# Mutating an antibody Fv against BL17

Target, the bacterial protein BL17: MKAKLEADDSVVEVKAKAGSDGRLFGAVSSKQVVEAADKQLGIKLDKHKMDMKEPIRALGFSNIKIKLHKQVEATVRVHVVEQ

Starting Fv: VH: DVQLQESGPSLVKPSQTLSLTCSVTGDSITSGNWSWIRKFPGNRLEYMGYVNYNGKTGYNPSLKSRISITRDTSKNQYYLDLNSVTTEDTATYYCANGLGEYWGQGTLVTVSA VL: DIVLTQSPATLSVTPGNSVSLSCRASQSVGEMLHWYQQKSHESPRLLIKYADTRDSGIPSRFRGRGRGTRFRLSINSVETEDFGMYFCQQGSGDPSTFGGGTKLEIK

Predicted complex (target, then binder):
């Protein structure tokens, strides 16, 4: 799973609306990332293992750490684009 | 760590174009949004506009005939051009990321004959 | 433009006391309201984002609340480092706008 998540073209895209200052109206949640990863990459993530203490509130790329196993960590690459 | 720094002239004559540079380190300007804000004498702040991760811009309508925000991704810089300035454009100009988490130190630009 | 009216314009307080600053929007901005502190000769510092969420590293004595048109910033047990200007900003309407500020000064 780590190799698949970290492949060069493995990017999870999430659409969001932005306000007049570029801030998102709503935050991108771990649930949205999990749903998008399943639909787009066919990868089933456990949202409780993702390090999303704060939700994503910016457009563009974000790297989210996920614990796959006790000593195995991977990066989920998320691209938030304007709707 | 993300850092922003404004640079450009401190004195501009009326009718000229005010041109400023924001140099960004610690993050790529191809991610997120990047803003210009100015503070007038008397502590009034004005949001001027932004350039976002894909190069699209949004401008304050009160400035739209005079403002241009551009970027150079190879230098990791973005720019403010404000045309046809008057003494009312005298202000401290700030660059900031779109979340407002990081601001430059600000640069005072005086418009005077 | 959405007008943000901050009150009072100046607030004098003895360190250790608590204060509450008001920001009122001329039309609803939902939760798209943010608070900044600016001390003399410094750049603005983000305190509260999205009405009630402290930015990273902001002390817990700062607390935001509100939704729609009425917002407040509370500072419990004001410290000497807290004196300065406070601004609210909305990002819902176009353009984004700032309030006129509240000056927090020592009594």
């Amino acid at each position: 799973m780590k190799a698949k998540l970290e492949a060069d073209d493995s990017v999870v895209e999430v659409k969001a609306k932005a306000g007049s200052d570029g801030r998102l109206f709503g935050a991108v949640s771990s649930k949205q990332v999990v749903e998008a990863a399943d639909k787009q990459l066919g990868i089933k993530l456990d949202k409780h293992k993702m390090d999303m203490k704060e939700p994503i509130r910016a457009l563009g790329f974000s790297n989210i750490k996920i614990k796959l196993h006790k000593q195995v960590e991977a990066t989920v690459r998320v691209h938030v684009v304007e709707q | 760590d993300v850092q922003l720094q404004e640079s450009g002239p401190s004195l501009v004559k009326p009718s000229q174009t005010l041109s400023l540079t924001c140099s960004v380190t610690g993050d790529s300007i191809t991610s997120g949004n990047w803003s210009w804000i100015r503070k007038f004498p008397g502590n009034r702040l004005e949001y001027m506009g932004y350039v976002n991760y894909n190069g699209k811009t949004g401008y304050n309508p009160s400035l739209k005939s005079r403002i241009s925000i551009t970027r150079d991704t190879s230098k990791n810089q973005y720019y403010l051009d404000l045309n046809s300035v008057t003494t009312e454009d005298t202000a401290t100009y700030y660059c900031a990321n779109g979340l407002g988490e990081y601001w430059g130190q600000g640069t005072l630009v005086t418009v005077s004959a | 433009d959405i007008v943000l009216t901050q009150s009072p314009a100046t607030l004098s307080v003895t360190p250790g006391n608590s204060v509450s600053l008001s920001c009122r929007a001329s039309q609803s901005v939902g939760e798209m309201l943010h608070w900044y502190q600016q001390k003399s000769h410094e750049s603005p510092r983000l305190l509260i984002k999205y009405a009630d969420t402290r930015d990273s590293g902001i002390p817990s004595r700062f607390r935001g609340r509100g939704r729609g048109t009425r917002f407040r910033l509370s500072i419990n047990s004001v410290e000497t480092e807290d004196f300065g200007m406070y601004f609210c900003q909305q990002g819902s309407g176009d353009p984004s706008t700032f309030g006129g500020g509240t000056k927090l000064e020592i009594k």

The structures here are models, and every effect on binding is a computed prediction, not a measurement. Antibody residues are labeled heavy or light and numbered sequentially along each chain.

## The site

The site includes the target's S20–G26 loop, a second loop bearing E54 and R57–G60, and the strand residues F61 and H79–E82. In the starting design, our first reference, target R23 is surrounded by light M32, H34, Y36, Y50 and Q89 and by heavy L99. Heavy Y53 rests against target L59, G60, H79 and V81, while light K49 forms a salt bridge with target E54.

## Trial 1: heavy G98D + light S96R

Heavy G98, in CDR-H3, grazes target D21 and R23. Light S96, in CDR-L3, hydrogen-bonds through its backbone to target S20. Relative to the reference, the double mutant is predicted to bind far worse.

No reliable complex emerges. Two larger, charged side chains may be hard to fit beside this loop, but their effects cannot be separated.

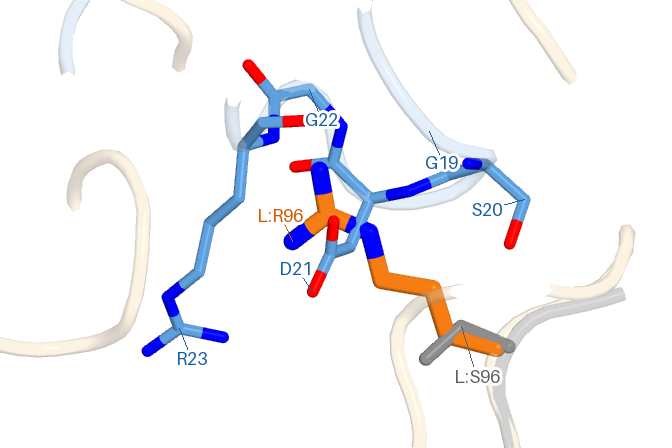
Light S96R is overlaid on the reference pose near target S20, D21 and R23, with the old side chain gray, the new one orange and the target blue. Here and below, any dashes link polar atoms that lie close in one sampled model; the discussion ignores those that don't recur across predictions.

## Trial 2: heavy G32N + N52K + L99N

Heavy G32, in CDR-H1, shares a backbone hydrogen bond with target L59, and heavy N52, in CDR-H2, just reaches target E82. Heavy L99 lies against target R57 and A58, its backbone bonded to target R23. There is reason to expect that these mutations make binding stronger, and they enter the reference.

Heavy K52 contacts target L59 and forms a salt bridge with target E82, while heavy N99 keeps the backbone bond. Heavy N32 has no stable contact, but heavy N33 now bonds to the target L59 backbone. Heavy Y53 adds contact with target F61 and a hydrogen bond to target H79. The charge pair and these rearrangements could all contribute.

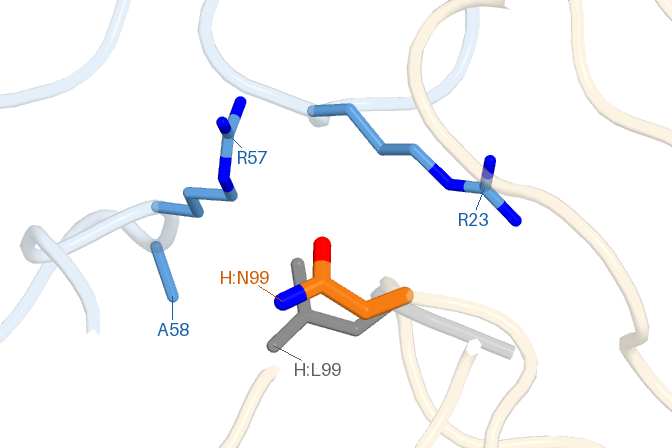
Heavy L99N is shown with target R23, R57 and A58.

## Trial 3: light D55N

Light D55, in CDR-L2, has no lasting contact with the target. Against the reference, its replacement with a neutral amide is predicted to leave the Fv a much poorer binder.

The variant cannot be placed reliably, and the contacts do not explain why. The carboxylate may help organize the antibody's own loops.

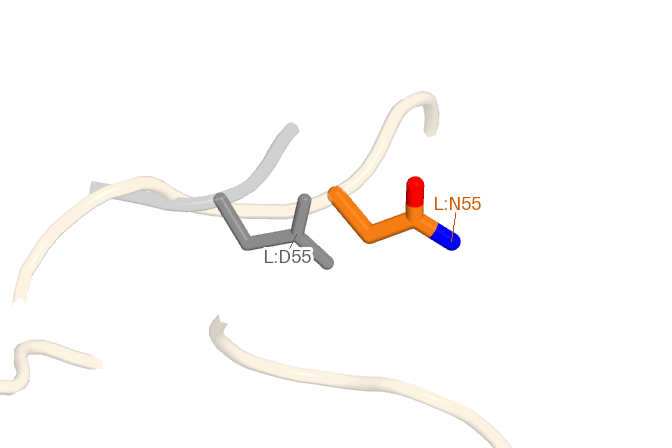
Light D55N is shown with no target residue near enough to draw.

## Trial 4: light M32Q + D55N

Light M32, in CDR-L1, sits against the target's R23–F25 stretch, while light D55 makes no persistent contact. Against the reference, this pair likely loses heavily on predicted binding.

The binding mode is again uncertain. Glutamine at light 32 apparently cannot compensate for light D55N.

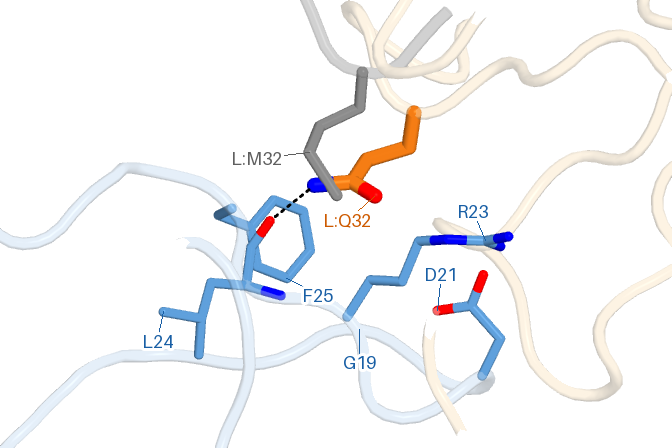
Light M32Q appears beside target R23, L24 and F25.

## Trial 5: heavy G98A + light M32Q + light D55N

The same light-chain pair now comes with a methyl group at heavy 98, where glycine skims target D21 and R23. Relative to the reference, this variant is expected to bind far worse.

It has no dependable pose. Light D55N could account for the whole loss, so we learn little about the alanine.

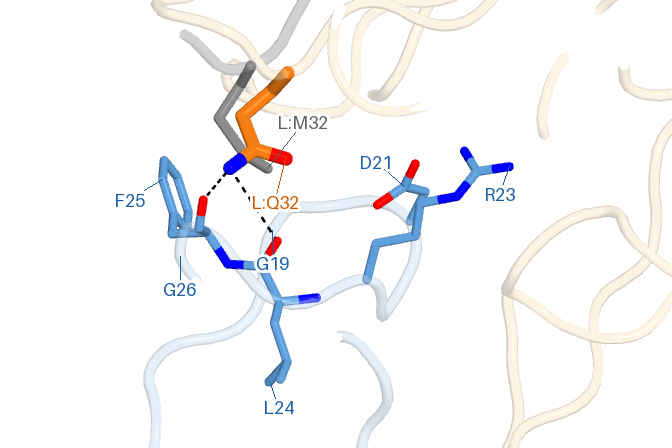
Light M32Q is drawn with target D21 and R23–G26.

## Trial 6: heavy G98T + light S96D

Heavy G98 only brushes target D21 and R23. Light S96 touches target S20 and D21, with a backbone bond to the former. There is reason to expect that this pair strengthens binding, and it is carried forward.

Heavy T98 rests on target D21 and bonds through its backbone to target R23. Heavy Y50 gains hydrogen bonds to target S20, although heavy Y47 releases target D21. Light D96 puts a negative charge near that same aspartate, so better filling by threonine may be outweighing some repulsion.

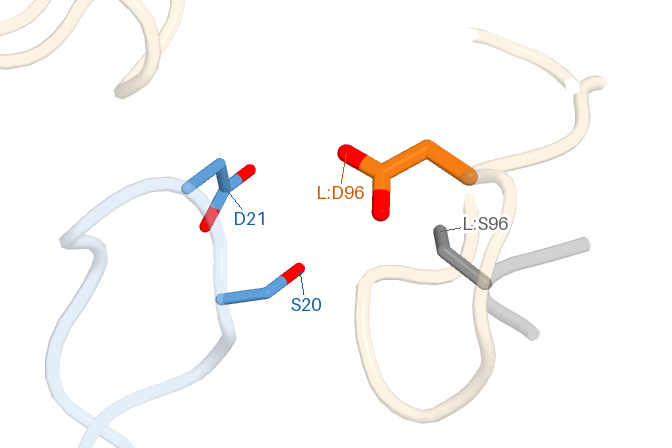
Light S96D is shown next to target S20 and D21.

## Trial 7: heavy N99Q + light D96S

Heavy N99 hydrogen-bonds to target R23 and to the backbone of target R57. Light D96 sits near the like-charged target D21. Against the reference, these mutations are predicted to give a much poorer binder.

Heavy Q99 leans on target A58 without those hydrogen bonds. Light S96 has no stable contact, and heavy Y47 gains a bond to target D21. Since removing a repulsion should be harmless, the likelier culprit is glutamine, whose extra methylene may misplace the amide.

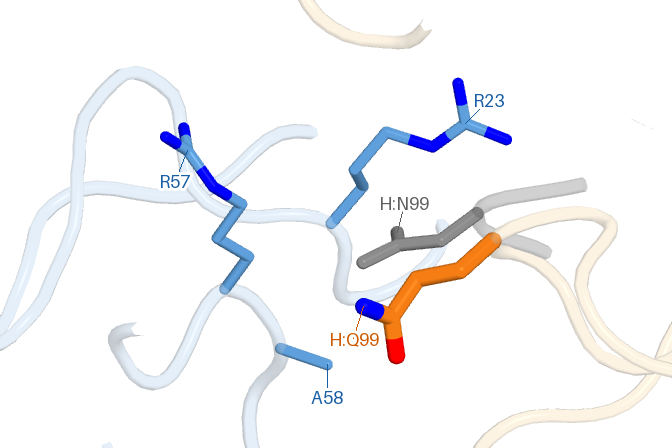
Heavy N99Q appears with target R23, R57 and A58.

## Trial 8: heavy T98A + light M32Q + light D55N

Heavy T98 engages target D21 and R23, and light M32 touches target R23 and F25. Light D55 now lies near target E54. Against the reference, the combination likely loses on modeled binding by a wide margin.

No trustworthy complex results. Neutralizing light D55 might seem attractive beside a glutamate, yet any benefit is swamped here. Trimming the threonine may add to the cost.

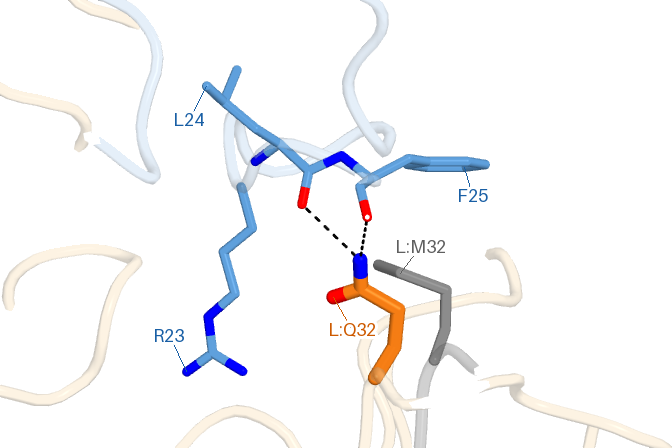
Light M32Q is shown alongside target R23, L24 and F25.

## Trial 9: light M32W + D55N + D94G

Light M32 contacts target R23 and F25, light D55 neighbors target E54, and light D94 hydrogen-bonds to target S20. Relative to the reference, this variant is predicted to bind much worse.

Its placement is unresolved. Tryptophan could crowd the loop and glycine could loosen CDR-L3, but light D55N obscures both effects.

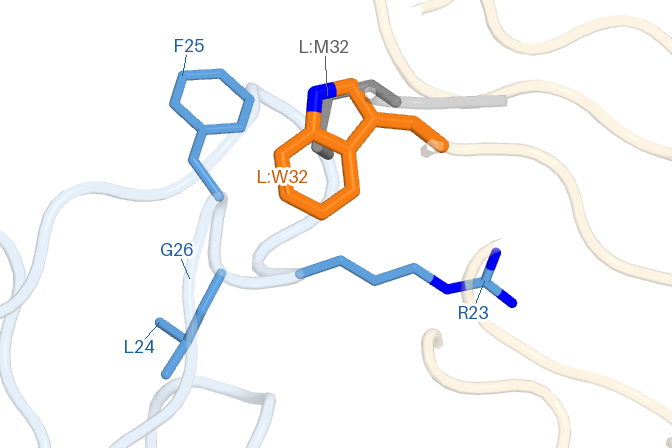
Light M32W is drawn beside target R23–G26.

## Trial 10: heavy Y53K + light M32I + light D55N

Heavy Y53 covers target L59, G60, F61 and H79, and hydrogen-bonds to the histidine. Light M32 meets target R23 and F25, and light D55 is near target E54. There is reason to expect that these mutations make binding far weaker.

There is no credible pose to inspect. Lysine seems a poor substitute for a flat ring on this largely nonpolar patch, though light D55N again confounds the reading.

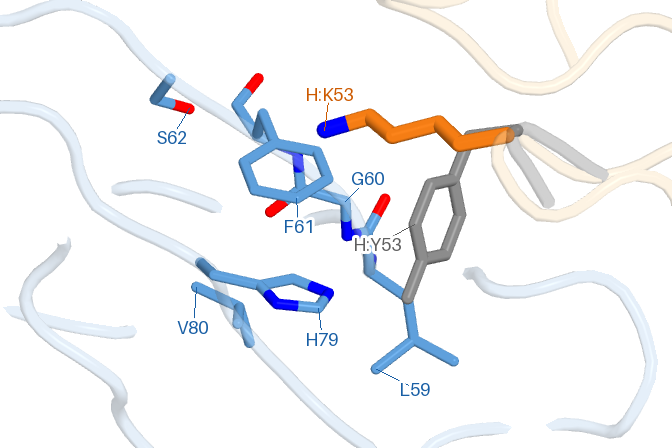
Heavy Y53K is overlaid on the reference pose near target L59, G60, F61 and H79.

## Trial 11: heavy E101D + light M32Q + light D96S

Heavy E101, in CDR-H3, has no regular target partner. Light M32 touches target R23 and F25, and light D96 lies near target D21. Against the reference, this set is predicted to leave the Fv a better binder, and it is kept.

Light Q32 contacts target F25 and hydrogen-bonds to its backbone. Neither heavy D101 nor light S96 holds the target directly, but heavy Y47 and T98 gain hydrogen bonds to target D21, while heavy N99 loses one to target R23. Removing the neighboring acid plausibly lets target D21 settle in. The result also supports blaming heavy N99Q in trial 7.

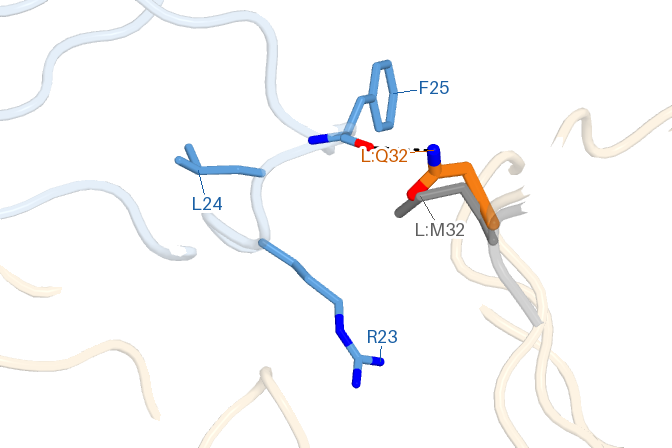
Light M32Q appears with target R23, L24 and F25.

## Trial 12: heavy Y53H + light Y50S + light S92I

Heavy Y53 occupies the target's L59–F61 and H79 patch. Light Y50 bonds to the target L24 backbone and lies against target F25 and R57, while light S92 grazes target F25. Against the reference, the trio likely loses badly on computed binding.

The variant finds no convincing pose. Shrinking both tyrosines probably removes packing in two parts of the site at once.

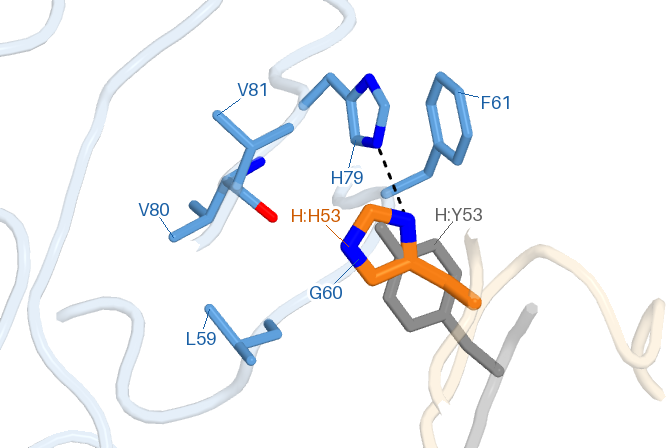
Heavy Y53H is shown with target L59–F61 and H79–V81.

## Trial 13: heavy K52N + T98G + N99L

These mutations restore starting residues. Heavy K52 now contacts target S20 and D21, heavy T98 holds target D21, and heavy N99 links target R23 and R57. Relative to the reference, the reversion is expected to bind far worse.

Heavy N52 and G98 make only glancing contacts, and heavy L99 returns to target R57 and A58. Heavy Y50 loses its bonds to target S20. A looser polar network around that loop seems to outweigh a new salt bridge between heavy K56 and target E82.

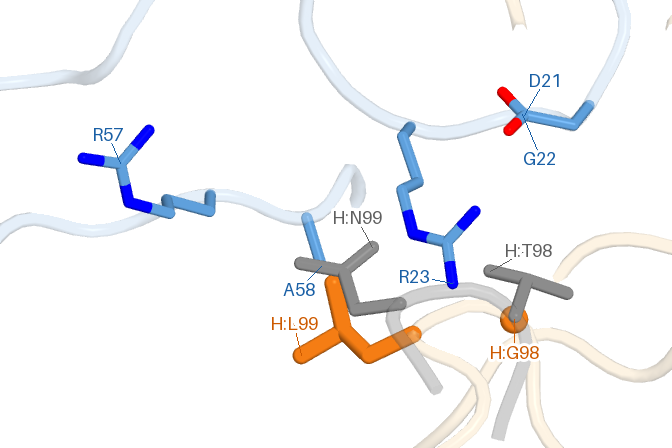
Heavy N99L and T98G are drawn with target D21–R23, R57 and A58.

## Trial 14: heavy S31V

Heavy S31, in CDR-H1, makes only slight contact with target F61. There is reason to expect that valine makes binding stronger, and this variant becomes the reference.

Heavy V31 nestles against target F61, and their backbones hydrogen-bond, although heavy Y50 loses a bond to target S20. The nonpolar, β-branched side chain probably suits both the phenyl ring and the extended backbone needed to pair with a strand.

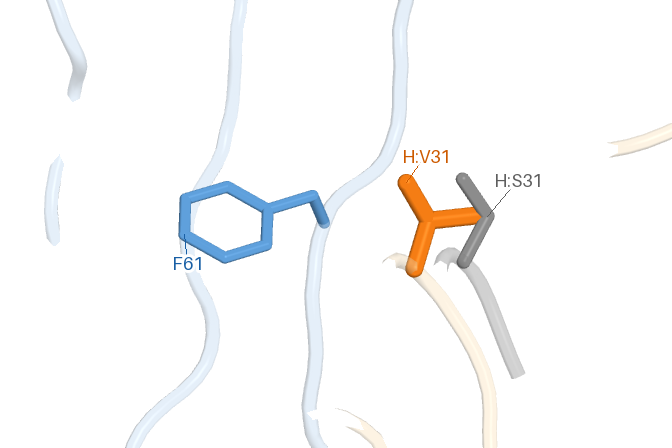
Heavy S31V is shown beside target F61.

## Trial 15: heavy T30S + N33Q + Y50W

Heavy T30 brushes target F61, and heavy N33 bonds to the target L59 backbone. Heavy Y50 touches target S20 and D21 and bonds to the serine's backbone. Against the reference, these mutations are predicted to give a far poorer binder.

Heavy S30 loses contact, and heavy Q33 merely skims the target. Heavy W50 keeps the hydrogen bond but not the packing. Heavy K52 trades target S20 and D21 for target E82, and heavy Y47 loses its bond to target D21. The larger residues may disrupt a close fit despite their similar chemistry.

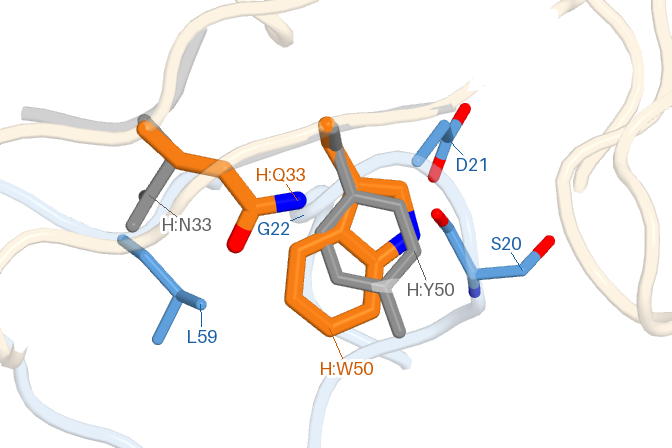
Heavy N33Q and Y50W appear near target S20–G22 and L59, with the reference overlaid on the new pose.

## Trial 16: heavy Y53R + light Y50W

Heavy Y53 spans target L59–F61 and H79, while light Y50 engages target L24, F25 and R57. Against the reference, this pair likely loses a great deal of predicted binding.

The complex cannot be modeled with confidence. Arginine lacks the aromatic ring, and tryptophan is bulkier and lacks the hydroxyl, so either could be responsible.

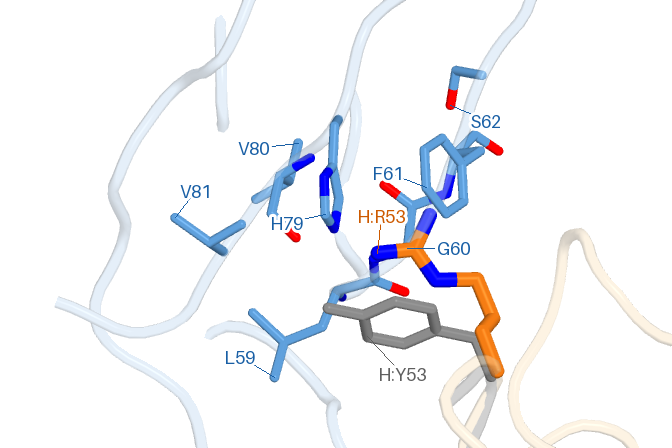
Heavy Y53R is overlaid on the reference pose near target L59–S62 and H79–V81.

## Trial 17: light K49Q

Light K49, a framework residue, forms a salt bridge with target E54 but also lies near the positive target R57. Relative to the reference, the glutamine variant is predicted to bind worse.

Light Q49 loses the bridge and scarcely reaches target R57. Elsewhere, heavy V31 loses its hold on target F61. The salt bridge appears to be worth more than relief from the repulsion, perhaps because it helps orient the Fv.

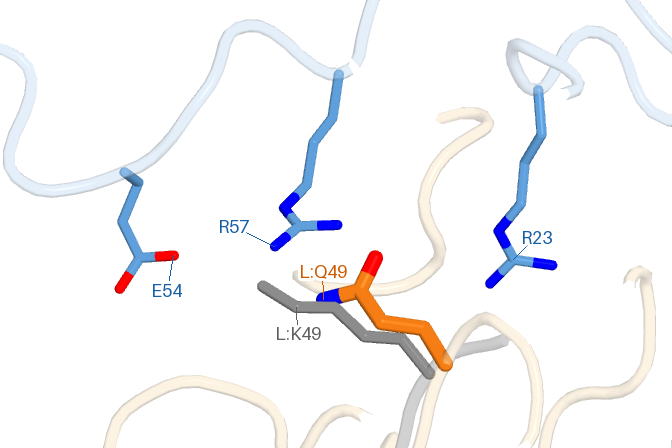
Light K49Q is shown with target R23, E54 and R57.

## Trial 18: light Q32M

Light Q32 rests on target F25 and bonds to its backbone. There is reason to expect that restoring methionine makes binding neither appreciably stronger nor weaker, and the reference keeps glutamine.

Light M32 retains the packing without the hydrogen bond, and heavy N99 loses contacts with target R23. Packing may therefore suffice at light 32, suggesting that the gain in trial 11 owes more to the other two mutations.

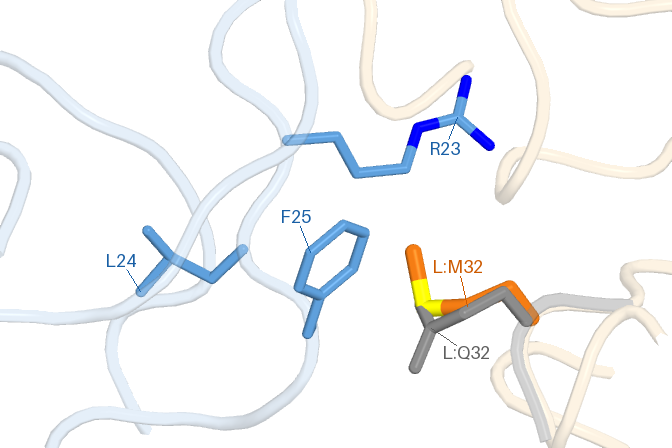
Light Q32M appears beside target R23, L24 and F25.

## The resulting design

The best design overall, from trial 14: VH: DVQLQESGPSLVKPSQTLSLTCSVTGDSITVNNWSWIRKFPGNRLEYMGYVKYNGKTGYNPSLKSRISITRDTSKNQYYLDLNSVTTEDTATYYCANTNGDYWGQGTLVTVSA VL: DIVLTQSPATLSVTPGNSVSLSCRASQSVGEQLHWYQQKSHESPRLLIKYADTRDSGIPSRFRGRGRGTRFRLSINSVETEDFGMYFCQQGSGDPSTFGGGTKLEIK

It carries heavy S31V + G32N + N52K + G98T + L99N + E101D and light M32Q, with light 96 back to serine. Its interface is modeled with confidence, and it is predicted to bind far better than the starting Fv.

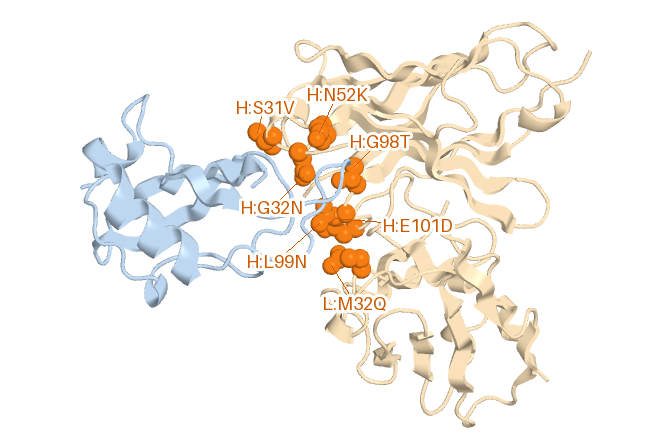
The final complex shows the target in pale blue, the Fv in pale orange and the side chains that differ from the start as orange spheres.

## What BL17 wants from a binder

The predictions favor a closely fitted polar network around target S20, D21 and R23. Heavy Y47, Y50, K52 and T98 and light D94 hold the serine and aspartate, while heavy N99, light H34 and light Q89 hold the arginine. Threonine at heavy 98, a short amide at heavy 99 and a small neutral residue at light 96 appear to suit this region, though all are tested only in combinations.

On the nonpolar surfaces, the predictions favor valine at heavy 31 against target F61, the only gain isolated to one mutation. They also support keeping tyrosine at heavy 53, over target L59–F61 and H79, and at light 50, against target F25 and R57. Either glutamine or methionine serves at light 32.

Among charges, they favor lysine at light 49 opposite target E54 and aspartate at light 55, whose importance the contacts leave unexplained. They argue against neutralizing either and, less directly, against placing an acid beside target D21, lengthening the amides at heavy 33 and 99, or replacing the interface tyrosines.